Researcher: The target is a fluoroacetyl-CoA-specific thioesterase-like domain-containing protein from Thalassolituus, and the binder is a nanobody, numbered sequentially.

Target sequence: MQIGDRYELEVDITAAYTAQGLCTTIEERFPEVLATAKMIALMELAASRLMTPLLAAGELSVGVHVNVTHIAPTPVGASVKVSAEYLGKPADFYEFEVRLEDAAGIAGAGTHGRAIVAEERLLQGAERRR

Starting nanobody: QVQLVESGGGLVRPGGSLRLSCAASGSTSNIYSYGWYRQAPGKQRELVARIFSSGSANYADSVKGRFTISRDNAKNAVYLQMNSLKPEDTAVYYCNAMKIGGYLTKYWGQGTQVTVSS

Predicted complex (target, then binder):
Amino acid sequence: MQIGDRYELEVDITAAYTAQGLCTTIEERFPEVLATAKMIALMELAASRLMTPLLAAGELSVGVHVNVTHIAPTPVGASVKVSAEYLGKPADFYEFEVRLEDAAGIAGAGTHGRAIVAEERLLQGAERRR
Amino acid sequence: QVQLVESGGGLVRPGGSLRLSCAASGSTSNIYSYGWYRQAPGKQRELVARIFSSGSANYADSVKGRFTISRDNAKNAVYLQMNSLKPEDTAVYYCNAMKIGGYLTKYWGQGTQVTVSS
Repeated sequence: MQIGDRYELEVDITAAYTAQGLCTTIEERFPEVLATAKMIALMELAASRLMTPLLAAGELSVGVHVNVTHIAPTPVGASVKVSAEYLGKPADFYEFEVRLEDAAGIAGAGTHGRAIVAEERLLQGAERRR
Repeated sequence: QVQLVESGGGLVRPGGSLRLSCAASGSTSNIYSYGWYRQAPGKQRELVARIFSSGSANYADSVKGRFTISRDNAKNAVYLQMNSLKPEDTAVYYCNAMKIGGYLTKYWGQGTQVTVSS
């Protein structure tokens, strides 16, 4: 992976991807547009896929930080392009510019950091938090 | 707002050296990174080097060991030292800044031509 390497995926927004669709109760009302949390998940997926060739056996990438702005609402049924561009490795984390675009233009953007971890060590650490 | 002005381009023979400069002015607080991009005729613009606010420098494989990006915070300047130049380095070189305030914003200079030819 070199600086400037890019990955893009296209996704259709379903009702399950909306803020309302992510709500688990019937008492709260949220908008029926793409949830910020789902946008972030898609951005992480794009960055993770760009990192796949770096992973040795037993390794995964994990998110370390997210600094994004959700600029515009995307409706159910719209298609979006979600992308990550590798910016470099200023410290122990791989840094990405992440973007989400719909037919009207950019709807979200920012930066995202990821680390490579050994899956077994990560899961052992999580178990110790019980 | 950030303004970027490149200088130092020119004609050089293969194996020669050039130093590009980028003067940054305006609201230069919260700069996330500076970068150098290049665009050769008929090709897409490509990132060749980036320097983060921490001072960490990262390079494309095609220029590793030959190019060095650096910055001078007192002068708000960014440099690209280009050594062992090859004909394939011929391009317009653009300075870039990424700034994070409430939103990620990118700024571009006008570009400086570098030509490596016999």

How does it sit?

Modeller: All structures and binding effects here are predictions, not measurements. The nanobody lies across target strands and neighbouring loops. In CDR2, its F52 rests on target L87, G88, P90 and E95, while its N58 hydrogen-bonds to the backbone of target K89. CDR3 reaches target T69, E97 and G110, and framework L47 and D61 meet the target's N-terminus.

Researcher: What does Y32N+F52Y+N58L do?

Modeller: The predicted effect is strongly negative, with no reliable pose. CDR1's Y32 originally touches target L87 and T111 and hydrogen-bonds to E95. Asparagine shortens that reach, tyrosine adds a hydroxyl at 52, and leucine removes the polar group at 58. Any could contribute.

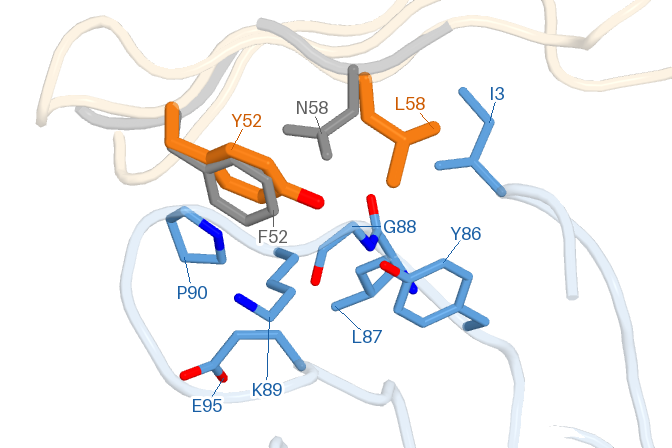
F52Y and N58L on the earlier pose near target L87, K89 and P90, with old side chains gray, new ones orange and target residues blue. Each close-up shows one of several predicted models, with close polar atoms joined by dashes; some don't hold up in repeat predictions, and the text doesn't count them.

Researcher: And I100M+L104F, in CDR3?

Modeller: This is expected to be a stronger binder and becomes the incumbent. Methionine packs on target N67, which isoleucine only grazes. Phenylalanine keeps leucine's contacts with target E97 and G110 and adds T111, plausibly covering the strands better. CDR2 also gains hydrogen bonds to the target backbone, although others are lost at binder R50 and G102.

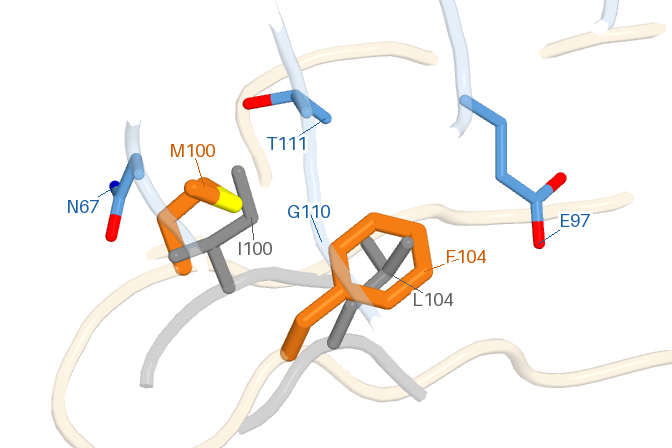
L104F and I100M beside target N67, E97, G110 and T111.

Researcher: What about F52I+S56T+N58S?

Modeller: Predicted binding is much weaker, and the placement becomes uncertain. The incumbent's F52 spreads over target L87 through P90, while its S56 and N58 bond to the K89 backbone. Branched isoleucine may cover that loop poorly, and serine at 58 may fall short.

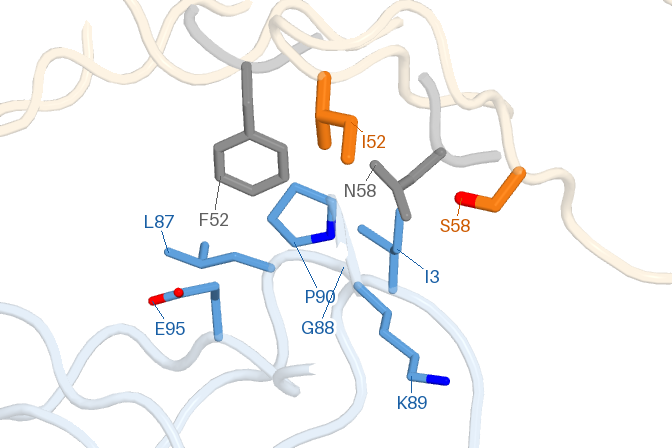
F52I and N58S near target L87, G88, K89 and P90.

Researcher: How does F52Y+G102Q+F104N fare?

Modeller: The predicted effect is sharply negative, leaving no dependable pose. Asparagine gives up the ring lying on target E97, G110 and T111. Glutamine adds bulk where glycine skims target T69, and position 52 changes too, so the cause is unresolved.

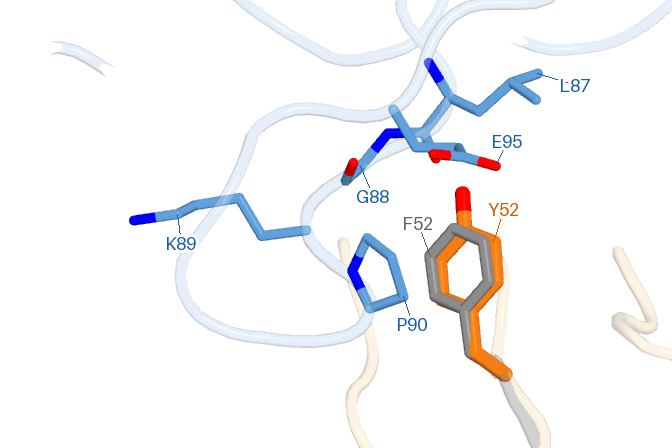
F52Y on the earlier pose beside target L87, P90 and E95.

Researcher: And F52M+N58Y+Y103W?

Modeller: A far weaker binder is expected, with no settled pose. Methionine stays hydrophobic but lacks phenylalanine's flat face for the target loop. The other mutations enlarge side chains that meet target G88 and T69, and their effects cannot be separated.

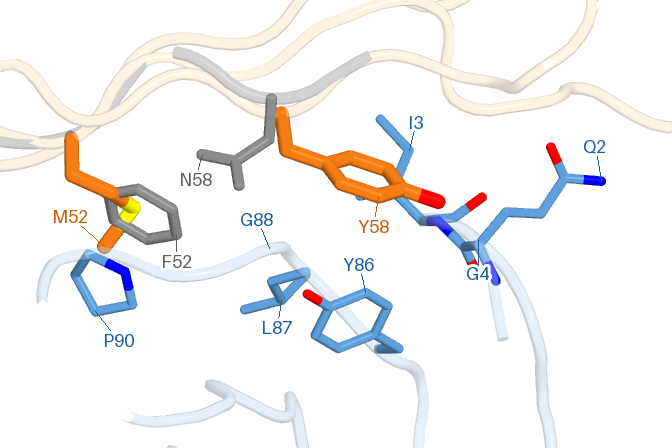
F52M and N58Y on the earlier pose near target I3, L87, G88 and P90.

Researcher: What happens with F52Y+N58D+F104T?

Modeller: The predicted effect is heavily negative, and no trustworthy pose emerges. Aspartate, unlike asparagine, cannot donate a side-chain hydrogen bond, which may matter beside the target's K89 backbone. Threonine also offers much less surface to target E97 and G110.

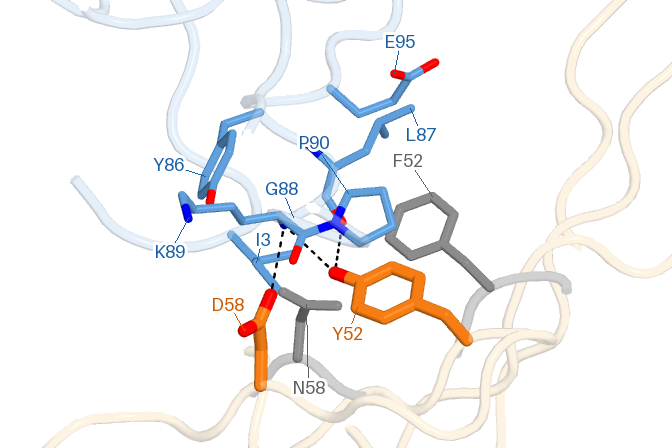
F52Y and N58D near target G88, K89 and P90.

Researcher: What of F52Y+S54V+M100Y?

Modeller: Expect a much weaker binder, again of uncertain placement. Valine removes the hydroxyl from S54, which bonds to the target's P90 backbone, and tyrosine puts a rigid ring where methionine meets target N67. F52Y recurs in designs that lose the pose, making it suspect, but it never appears alone.

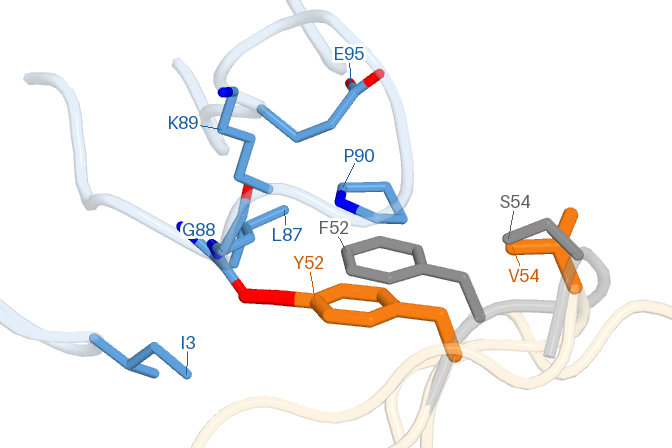
F52Y and S54V near target K89, P90 and E95.

Researcher: And Y32K+R50N+M100E?

Modeller: The predicted effect is negative. Lysine keeps touching target T111, hydrogen-bonds to it and forms a salt bridge with E95. Asparagine trades packing on target L87 for a bond to its backbone. However, glutamate scarcely reaches target N67, and binder L47 leaves target G4. The polar gains perhaps fail to repay the lost packing.

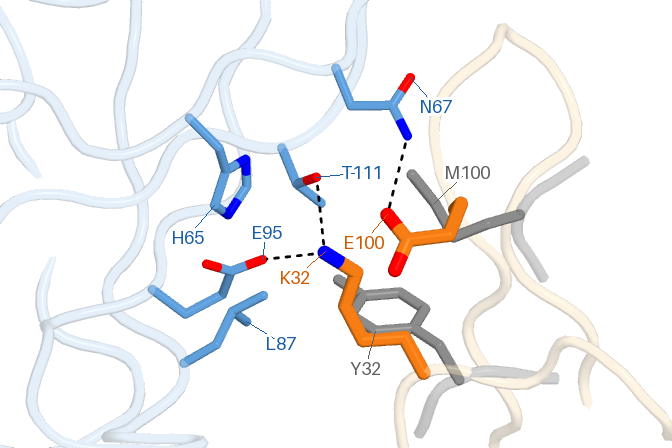
Y32K and M100E near target N67, E95 and T111.

Researcher: How about T28D+S29F+M98L?

Modeller: This one is expected to bind more strongly and takes over as incumbent. CDR1 positions 28 and 29 make no lasting target contact before or after, and leucine packs on target L87 just as methionine does. Elsewhere, binder Y37 hydrogen-bonds to target E85, and the G102 and F104 backbones bond to target N67 and T69, while M100 leaves N67. The loops may settle differently, but the mutated residues' own contacts don't explain it.

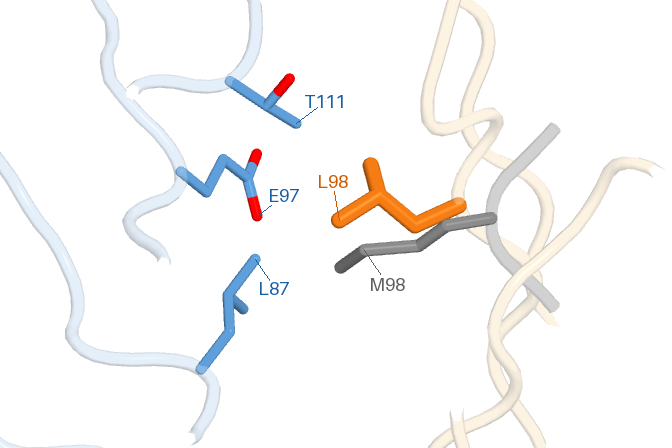
M98L beside target L87, E97 and T111.

Researcher: What does M100I+F104I give?

Modeller: A weaker binder is predicted. Position 100 shifts from target T111 to E95. Isoleucine at 104 keeps target E97 and G110 and picks up T111, but loses A109 and the backbone bond to T69. Binder G102 also loses its bond to target N67. Branched side chains may hold CDR3 less snugly along these strands.

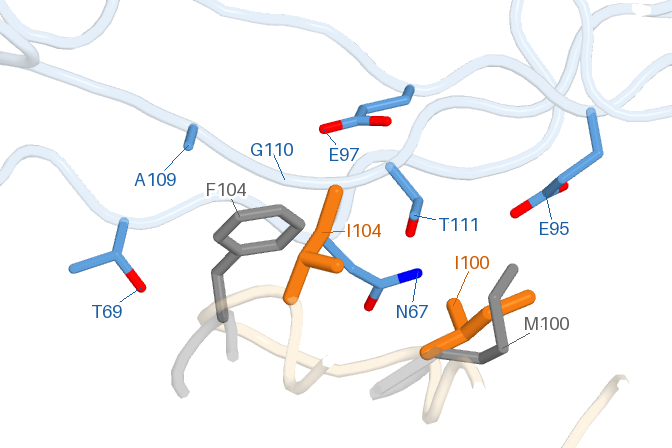
F104I and M100I near target T69, E95, E97 and G110.

Researcher: And N58Y+Y59R+G101S?

Modeller: The predicted effect is strongly negative, without a credible pose. Binder Y59 and G101 only brush target I3 and N67, whereas N58 sits against target G88 and K89. Altered loop shapes could be responsible, but the contacts identify no culprit.

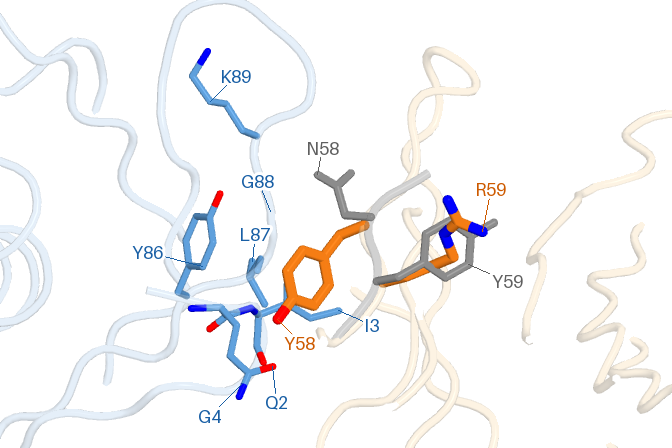
N58Y and Y59R on the earlier pose near target I3, G88 and K89.

Researcher: What about S54N+S56V+G101R?

Modeller: The predicted effect is positive, making this the incumbent. Arginine reaches where glycine cannot, packing against and hydrogen-bonding to target H65 and forming a salt bridge with E95. Asparagine turns a glancing contact with target P90 into a bond to its backbone, and valine keeps the packing on that proline. Binder M100 gains target L87 and a backbone bond to T111, while F52 leaves target E95 and F104 loses its bond to T69. Arginine is a plausible contributor, though not isolated.

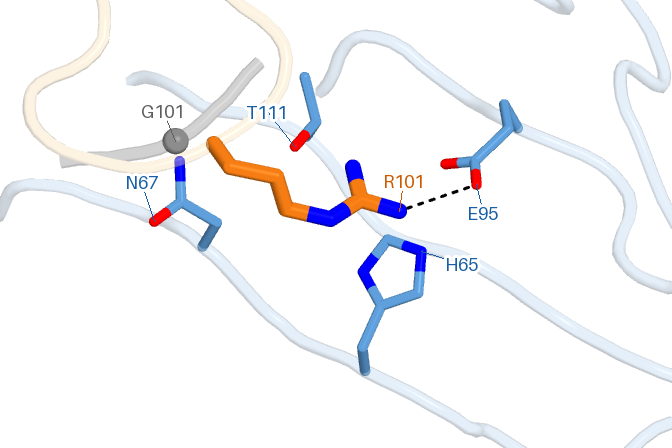
G101R beside target H65, N67, E95 and T111.

Researcher: How does R50W+N58P+G102F do?

Modeller: It is expected to be a far weaker binder, with its placement unresolved. Proline cannot donate a hydrogen bond to the target's K89 backbone. Tryptophan could crowd target L87, and phenylalanine could distort the loop where glycine bonds to target N67.

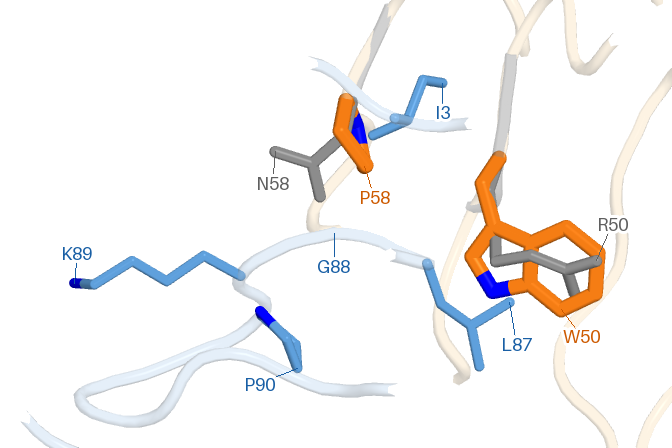
N58P and R50W on the earlier pose near target L87, G88 and K89.

Researcher: And R50K+L98M+F104W?

Modeller: The predicted effect is about neutral, so the incumbent stays. Lysine and methionine preserve packing on target L87, with methionine adding E97. Tryptophan covers target E97, A109 and G110 but not T111. Binder F52 regains target E95, while Y37 loses target E85 and L47 loses G4. These similar side chains seem tolerated together.

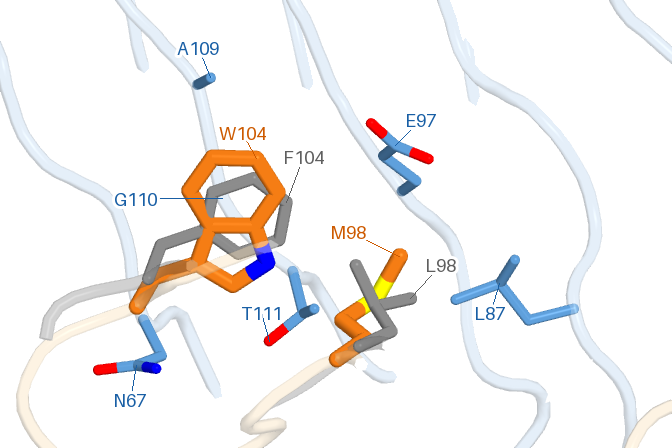
F104W and L98M near target L87, E97, A109 and G110.

Researcher: What does N58Y+Y103T do?

Modeller: Binding is predicted to weaken. Tyrosine at 58 keeps the contacts with target I3 and G88 and the bond to K89's backbone, and also packs on K89, so it can fit the pose. Threonine at 103 loses the packing on target T69. That loss may explain the decline, though N58Y could contribute.

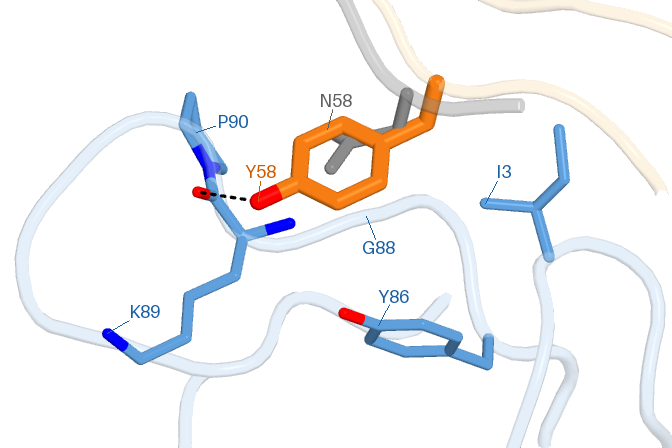
N58Y beside target I3, G88, K89 and P90.

Researcher: Which design is best overall?

Modeller: The one carrying T28D+S29F+S54N+S56V+M98L+I100M+G101R+L104F. It is expected to be a much stronger binder than the start, and its interface is predicted with confidence.

Final nanobody: QVQLVESGGGLVRPGGSLRLSCAASGSDFNIYSYGWYRQAPGKQRELVARIFSNGVANYADSVKGRFTISRDNAKNAVYLQMNSLKPEDTAVYYCNALKMRGYFTKYWGQGTQVTVSS

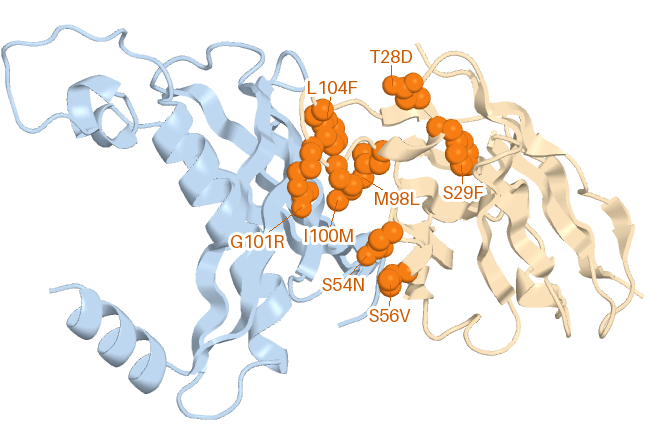
The final complex, with the target pale blue, the binder pale orange and side chains differing from the start as orange spheres.

Researcher: What does this target want from a binder?

Modeller: The predictions favor a CDR2 fitted to target L87 through P90, with F52 supplying a flat hydrophobic face, V56 packing on the proline, and N54 and N58 bonding to the backbone. Around target L87, they favor leucine or methionine at binder 98 and a long side chain at 50.

Along the strands, they favor flexible M100, positively charged R101 facing target H65 and E95, G102 beside target N67, Y103 on target T69, and an aromatic at 104 over target E97, A109 and G110. Binder K106 also pairs with target E97.

They argue against replacing binder F52 or N58, shrinking the aromatics at 103 and 104, or trading packing for polar contacts. Because mutations always come in groups, each preference is an inference.